Substitutions in a nanobody against a Caudoviricetes major tropism determinant protein

The target was the major tropism determinant N-terminal domain-containing protein from Caudoviricetes.

Target sequence: MAYFAKVENGIVTEVIRAEQDFIDAGYVGDPSLWVQTSYNTRGNVHYAPQPENPPFTPDGGIALRGNFAGVGHTYDKENDVFYQPRPNDLNNVPCESWELSKETWLWTCPIPAPKSEGNWGWDEQKQEWVNVNV

Starting nanobody, numbered sequentially along the chain: EVQLVESGGGLVQPGGSLRLSCAASGFTSIGYEDYWVRQAPGKGLEWVSEINLITGTIKYPDSVKGRFTISRDNAKNTLYLQMNSLRPEDTAVYYCAKQVLIGSAFIKVYRGQGTLVTVSS

Here is the predicted structure of the unmutated complex.
């Protein structure tokens, strides 16, 4: 049993758990649309099953295709990776200044998050982290 | 309940060493970065070390580089700060802190109650 993402026009439309031969036999349509993805994989690191206490513990496993795929994620065929859509800021504006890291395949803010206690949301227009109410 | 509990502070002579511990419990969000900050009497918060939990990257400001070492014990969910060659200007309340992701483009920063380090003759 493994996880497979259905990819249509570079976008994941479905994620299922199946045997490879079930996919290959065409029971879920064209086998060529299905790309294997790895559970417990994020930021180009494979983690042990979710521990009782954070943080997640890297286990040295294979971080297949960078991140576990979800519906709406991108499959980048050239780099053979999955990544999330560009996030939206605290005003629901796309974070266009954020860059996709080629090391982790996660969206990276150009300005480090604040170190002061509190809840912080990114404001794309202001280019800053803003302390927000809970 | 989320908790960060620092320990290991105390009085030490210049040139001495201390090891601070920070036990974390109750967190359910993905950790992004752990770090130590300090506050000297009458001063603002000063960052003194950090470790990125995704990449493993560790950083220090020049004021402590070469003297302080941050580390983690993942099995105990505990963060450490080894402080060597301590100076009177290192006197401060030391806080551990944790950045966690709480949504798209949102983070929450937790800080412990702090442990006092006094470096004096």
């Amino acid at each position: 049993m493994a996880y497979f993402a259905k990819v249509e026009n570079g976008i994941v439309t479905e994620v299922i758990r199946a045997e490879q031969d079930f996919i290959d036999a065409g029971y879920v349509g064209d086998p060529s649309l299905w790309v294997q993805t790895s559970y417990n994989t994020r930021g180009n690191v494979h983690y042990a099953p979710q521990p009782e206490n954070p943080p997640f513990t890297p286990d040295g496993g294979i971080a297949l295709r960078g991140n576990f795929a979800g519906v709406g994620h991108t499959y980048d065929k050239e780099n053979d990776v999955f990544y999330q859509p560009r996030p939206n800021d605290l005003n629901n504006v796309p974070c266009e200044s954020w860059e996709l890291s080629k090391e982790t395949w996660l969206w990276t803010c150009p300005i480090p998050a604040p170190k002061s206690e509190g809840n912080w949301g990114w404001d794309e227009q202001k280019q800053e982290w803003v302390n927000v109410n809970v | 309940e989320v908790q960060l509990v620092e320990s290991g502070g105390g009085l030490v002579q210049p040139g001495g060493s201390l090891r601070l511990s920070c036990a974390a419990s109750g967190f359910t969000s993905i950790g992004y970065e752990d770090y130590w900050v300090r506050q000297a009497p009458g001063k603002g918060l000063e960052w003194v070390s950090e470790i990125n939990l995704i990449t493993g990257t560790i950083k220090y400001p020049d004021s402590v580089k070469g003297r302080f070492t941050i580390s983690r014990d993942n099995a105990k969910n505990t963060l450490y700060l080894q402080m060597n060659s301590l100076r009177p200007e290192d006197t401060a309340v030391y806080y551990c802190a944790k950045q966690v992701l709480i949504g798209s483009a949102f983070i929450k920063v937790y800080r412990g109650q702090g442990t006092l380090v006094t470096v004096s003759s």

All structures, and every verdict on whether binding rose, fell or held, were computed rather than measured.

The first step changed Gln99 to Arg in CDR3, and predicted binding was reduced. Arginine kept the glutamine's hydrogen bonds to the backbone of target Ala113 and Pro114, but brought a positive charge close to target Lys115, which lost its salt bridge with binder Glu33. Charge repulsion was the likely cause, and the starting design remained the reference.

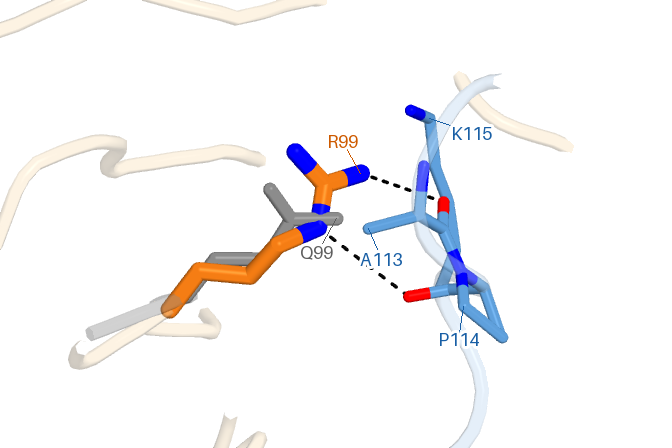
Gln99 to Arg beside target Ala113, Pro114 and Lys115, with the old side chain gray, the new one orange and target residues blue. Only one of the repeated predictions is pictured each time, with dashes for its possible hydrogen bonds; only those that persist from model to model count as bonds in the text.

The next step combined Tyr35 to Phe in CDR1 with Val109 to Thr in CDR3 and was predicted to improve binding. Phe35 still lay against target Lys115, though without the tyrosine's hydrogen bond to its backbone. Thr109 retained the valine's contacts with target Ser116, Glu117 and Gly118, touched Lys115, and used its hydroxyl to bond to the backbone of Pro114. Elsewhere, binder Tyr32 gained hydrogen bonds to target Thr108 and the Cys109 backbone, and the backbone of binder Ile54 bonded to target Thr104. Neither substitution could be credited alone, and both entered the reference.

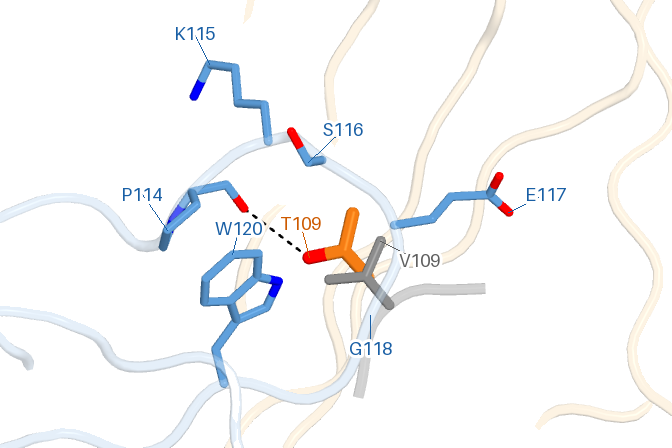
Val109 to Thr with target Pro114 through Gly118 and Trp120.

Ser104 to Gly, in CDR3, was predicted to be beneficial. Serine had hydrogen-bonded to the backbone of target Asn88, whereas glycine only grazed Pro87 and Asn88. The local contacts therefore did not explain the gain, although binder Tyr32 now also rested against target Thr108. Glycine's backbone freedom may have suited the loop, and it was carried forward.

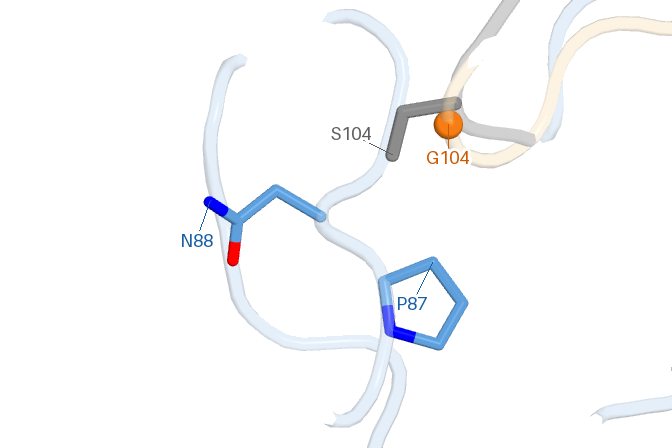
Ser104 to Gly near target Pro87 and Asn88.

With Val100 to Thr in CDR3, predicted binding was essentially unchanged. Neither residue made lasting contact with the target, which probably left the new hydroxyl little to contribute. The reference kept valine.

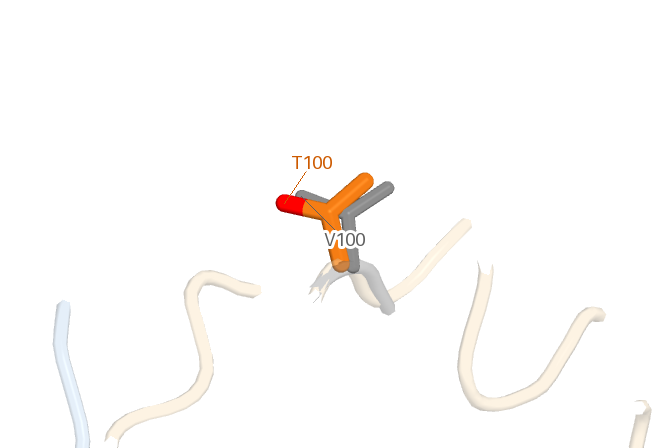
Val100 to Thr, with no target residue near enough to draw.

Ile107 to Tyr, also in CDR3, was predicted to impair binding and was dropped. Like isoleucine, tyrosine sat against target Ala113 and Trp129 and paired with the backbone of Trp120. However, binder Tyr32 lost its hold on target Thr108 and Cys109, suggesting that the larger ring shifted the way the nanobody was seated.

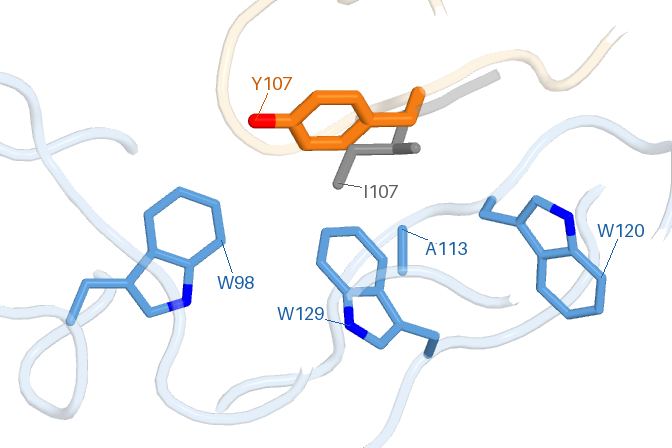
Ile107 to Tyr among target Trp98, Ala113, Trp120 and Trp129.

In CDR2, Leu53 to Asp reduced predicted binding. Leucine had only brushed target Thr104, and aspartate made no consistent contact, yet binder Tyr32 again parted from target Thr108 and Cys109. The charge may have disturbed the neighboring loops, and leucine stayed.

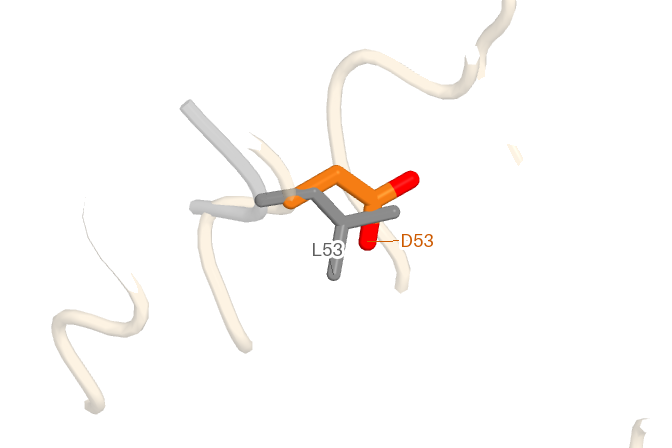
Leu53 to Asp, with the old binder laid onto the new pose and no target residue near enough to draw.

Thr55 to Asn in the same loop was predicted to be neutral. Both residues lightly touched target Ser101, Glu103 and Thr108. Binder Asn52 gained a hydrogen bond to target Thr108, perhaps offsetting bonds lost from binder Gln99 and Thr109 to the target backbone. The substitution was not kept.

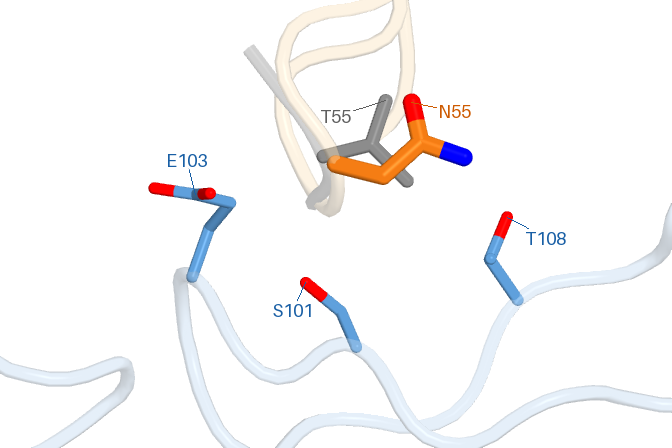
Thr55 to Asn near target Ser101, Glu103 and Thr108.

Pairing Ile54 to Gly in CDR2 with Gly104 to Ser in CDR3 greatly reduced predicted binding. Without its side chain, binder position 54 lost contact with target Leu106 and Thr108, and its backbone bond to target Ser101 went too. Binder Ser104 recovered its bond to target Asn88, while binder Tyr32 disengaged. Serine had already fared worse than glycine at this position, so the loss could not be assigned to position 54 alone. Neither change was retained.

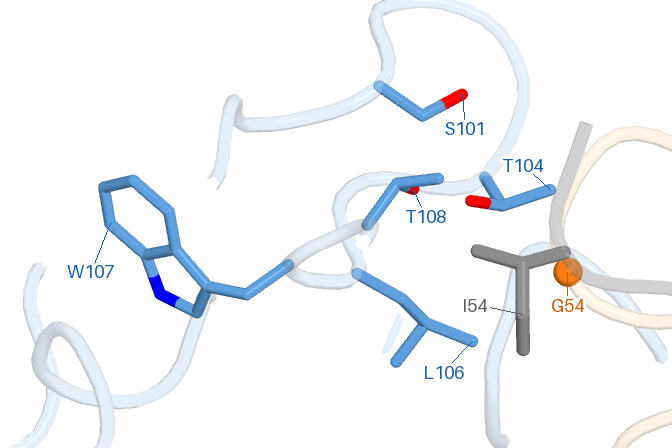
Ile54 to Gly with target Ser101, Thr104, Leu106, Trp107 and Thr108.

Asn52 to Ser, in CDR2, left predicted binding about the same. Asparagine's glancing contact with target Thr108 disappeared, apparently at little cost, and the reference stood.

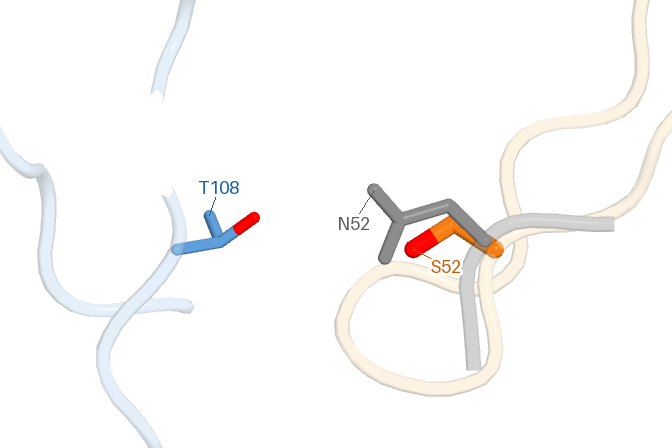
Asn52 to Ser beside target Thr108.

Ile54 to Met was predicted to be deleterious. Methionine still reached target Leu106 and Thr108 and kept the backbone bond to Thr104, but the bond to target Ser101 was lost, as were binder Tyr32's contacts with target Thr108. Hydrophobicity alone seemed insufficient here. Isoleucine, whose branched shape may have positioned the loop better, was retained.

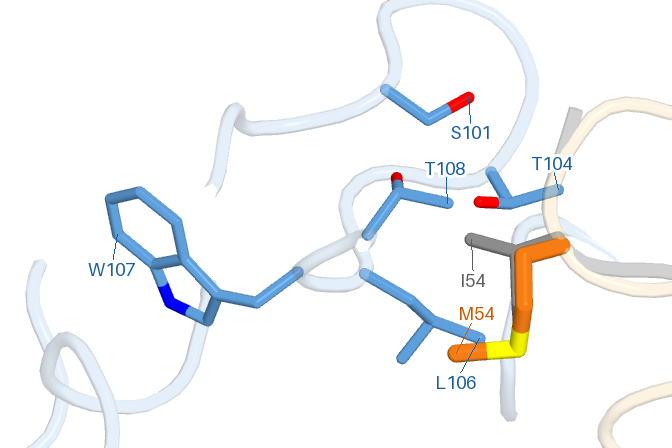
Ile54 to Met with target Ser101, Thr104, Leu106, Trp107 and Thr108.

Phe35 to Lys in CDR1, together with Tyr110 to Phe in CDR3, was predicted to impair binding. Either ring at binder position 110 merely skimmed target Glu117. Binder Lys35 lay against target Lys115 as phenylalanine had, but the salt bridge from binder Glu50 to that target lysine broke. A competing positive charge was the more plausible cause, though it was not tested alone, and both substitutions were discarded.

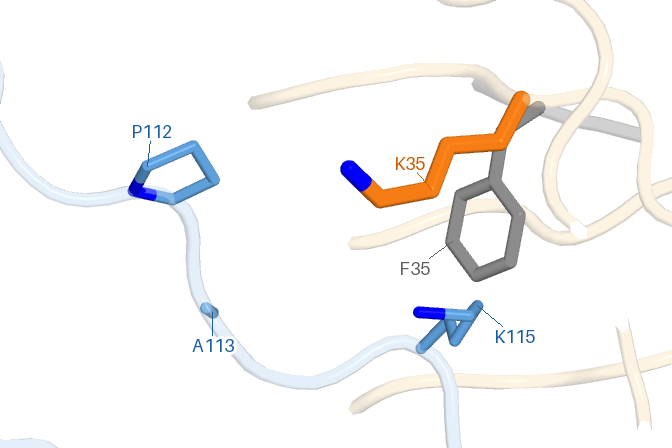
Phe35 to Lys near target Pro112, Ala113 and Lys115.

Phe106 to Leu in CDR3 was predicted to be neutral. The ring had rested on target Leu90, Gly121 and Val132, while leucine made only faint contact with target Asn119 through Gly121 and Val132. That aromatic packing appeared dispensable, though the reference kept phenylalanine.

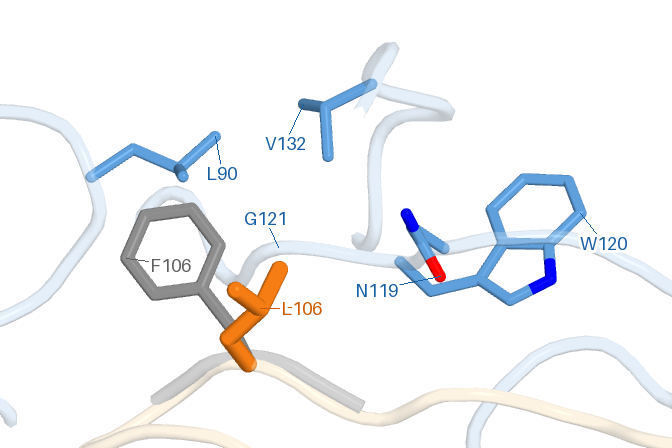
Phe106 to Leu with target Leu90, Asn119 through Gly121 and Val132.

When Gly104 to Thr was combined with Thr109 to Ile, predicted binding was reduced. Binder Thr104, like glycine, hardly met target Pro87 and Asn88. Binder Ile109 added contact with target Trp120 but had no hydroxyl for the Pro114 backbone, and binder Tyr32 lost target Thr108. Either the missing hydroxyl or a stiffer loop could have been responsible, and the pair was set aside.

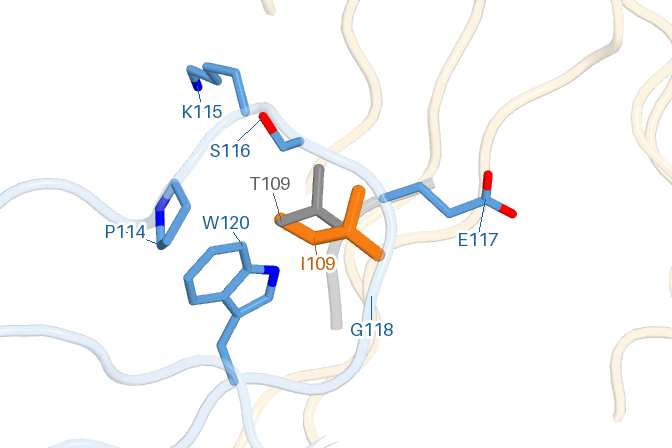
Thr109 to Ile with target Pro114 through Gly118 and Trp120.

Another CDR3 pair, Gly104 to Trp and Lys108 to Gln, was predicted to be strongly deleterious. Tryptophan settled against target Pro87 and Leu106, and glutamine added a hydrogen bond to target Asn119, which lysine had simply leaned on. Despite these gains, binder Tyr32 lost target Thr108 and Cys109. The bulky indole may have displaced the nanobody, but its effect was not isolated. The reference was left as it was.

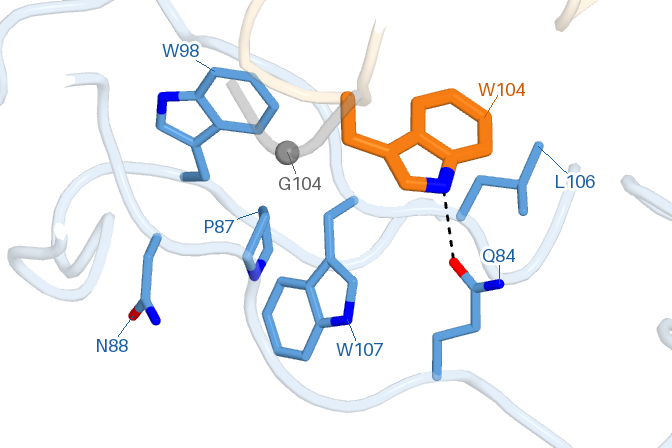
Gly104 to Trp among target Gln84, Pro87, Asn88, Trp98, Leu106 and Trp107.

Thr109 to Trp lowered predicted binding. Tryptophan preserved the contacts along target Lys115 through Gly118 but gave up the hydrogen bond to Pro114. Binder Gln99 and Ile107 also lost their interactions with target Ala113, as though the large side chain had crowded its neighbors. Threonine stayed.

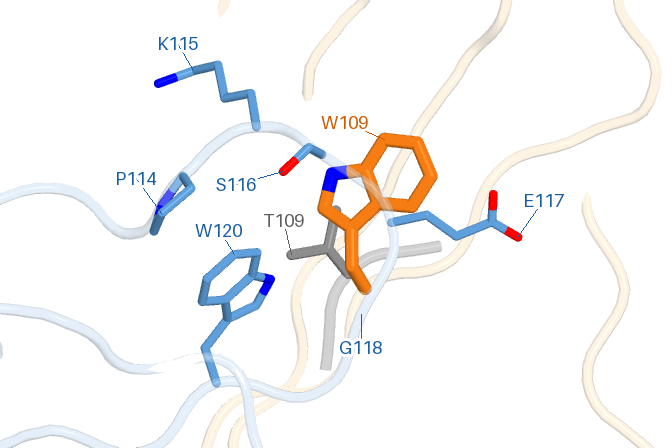
Thr109 to Trp with target Pro114 through Gly118 and Trp120.

In CDR1, Ile30 to Pro improved predicted binding. Isoleucine in the reference had contacted target Arg42, whereas proline met both Arg42 and Phe56, and the backbone of binder Arg111 gained a bond to target Glu117. Proline often sits well against aromatic rings and may also have steadied the loop. It became part of the reference.

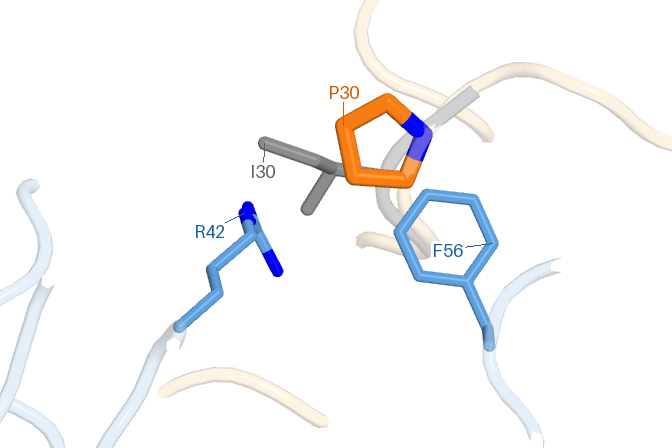
Ile30 to Pro beside target Arg42 and Phe56.

Glu33 to Tyr, also in CDR1, was predicted to impair binding severely and was rejected. Glutamate had been only marginally in touch with target Pro112 and Lys115, and tyrosine brushed Pro112 alone. The adjacent binder Tyr32 lost its contacts with target Thr108 and Cys109. Added bulk and the removal of a negative charge near target Lys115 were both possible causes.

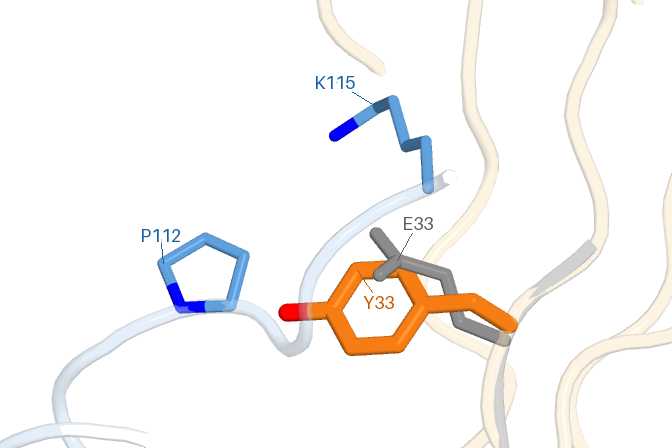
Glu33 to Tyr near target Pro112 and Lys115.

Thr55 to Asn was then tried on the reference carrying Pro30, and predicted binding was effectively unchanged. The light contacts with target Ser101, Glu103 and Thr108 persisted. Binder Asn52 bonded to target Thr108 and binder Ile107 gained side-chain contact with target Trp120, without evident benefit, so threonine remained.

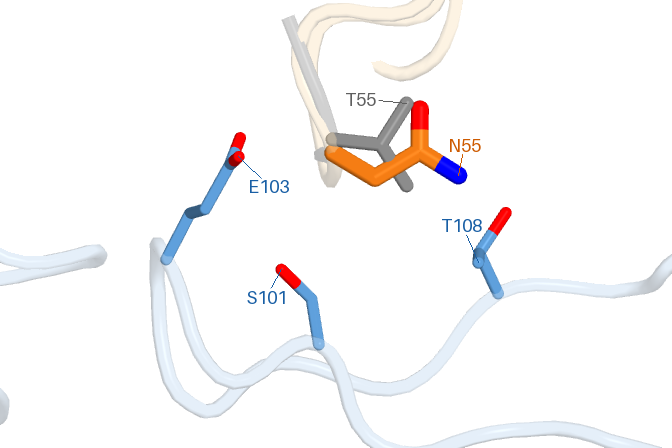
Thr55 to Asn with target Ser101, Glu103 and Thr108.

The best design overall carried Ile30 to Pro, Tyr35 to Phe, Ser104 to Gly and Val109 to Thr. Its predicted binding was greatly improved over the start, and its interface was modelled with confidence.

Final sequence: EVQLVESGGGLVQPGGSLRLSCAASGFTSPGYEDFWVRQAPGKGLEWVSEINLITGTIKYPDSVKGRFTISRDNAKNTLYLQMNSLRPEDTAVYYCAKQVLIGGAFIKTYRGQGTLVTVSS

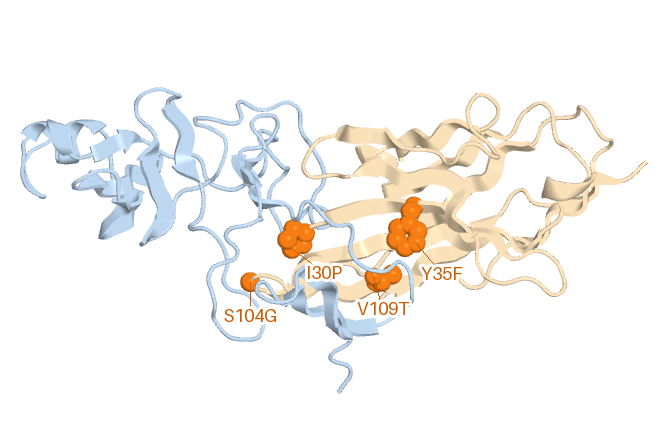
The whole final complex, with the target pale blue, the binder pale orange and side chains that differ from the start as orange spheres.

The predictions favored a CDR3 whose Ala105, Ile107 and Thr109 paired backbone to backbone with target Trp122, Trp120 and Gly118. Within that loop they preferred glycine at 104, isoleucine over tyrosine at 107, a small hydroxyl-bearing residue at 109 and uncharged glutamine at 99. Around target Lys115, the favored binder placed aromatic Phe35 and Trp47 and acidic Glu50, with Glu33 nearby. Binder Pro30 suited target Arg42 and Phe56, and the branched, nonpolar binder Ile54 suited target Leu106 and Thr108. Binder positions 52, 55, 100 and 106 tolerated the modest changes tried.

The predictions disfavored positive charge near target Lys115, aspartate at binder position 53, and large aromatic residues at binder positions 33, 107, 109 and probably 104. Binder Tyr32 was never substituted, but every step that broke its contact with target Thr108 reduced predicted binding, which made that contact worth checking after any change, however distant.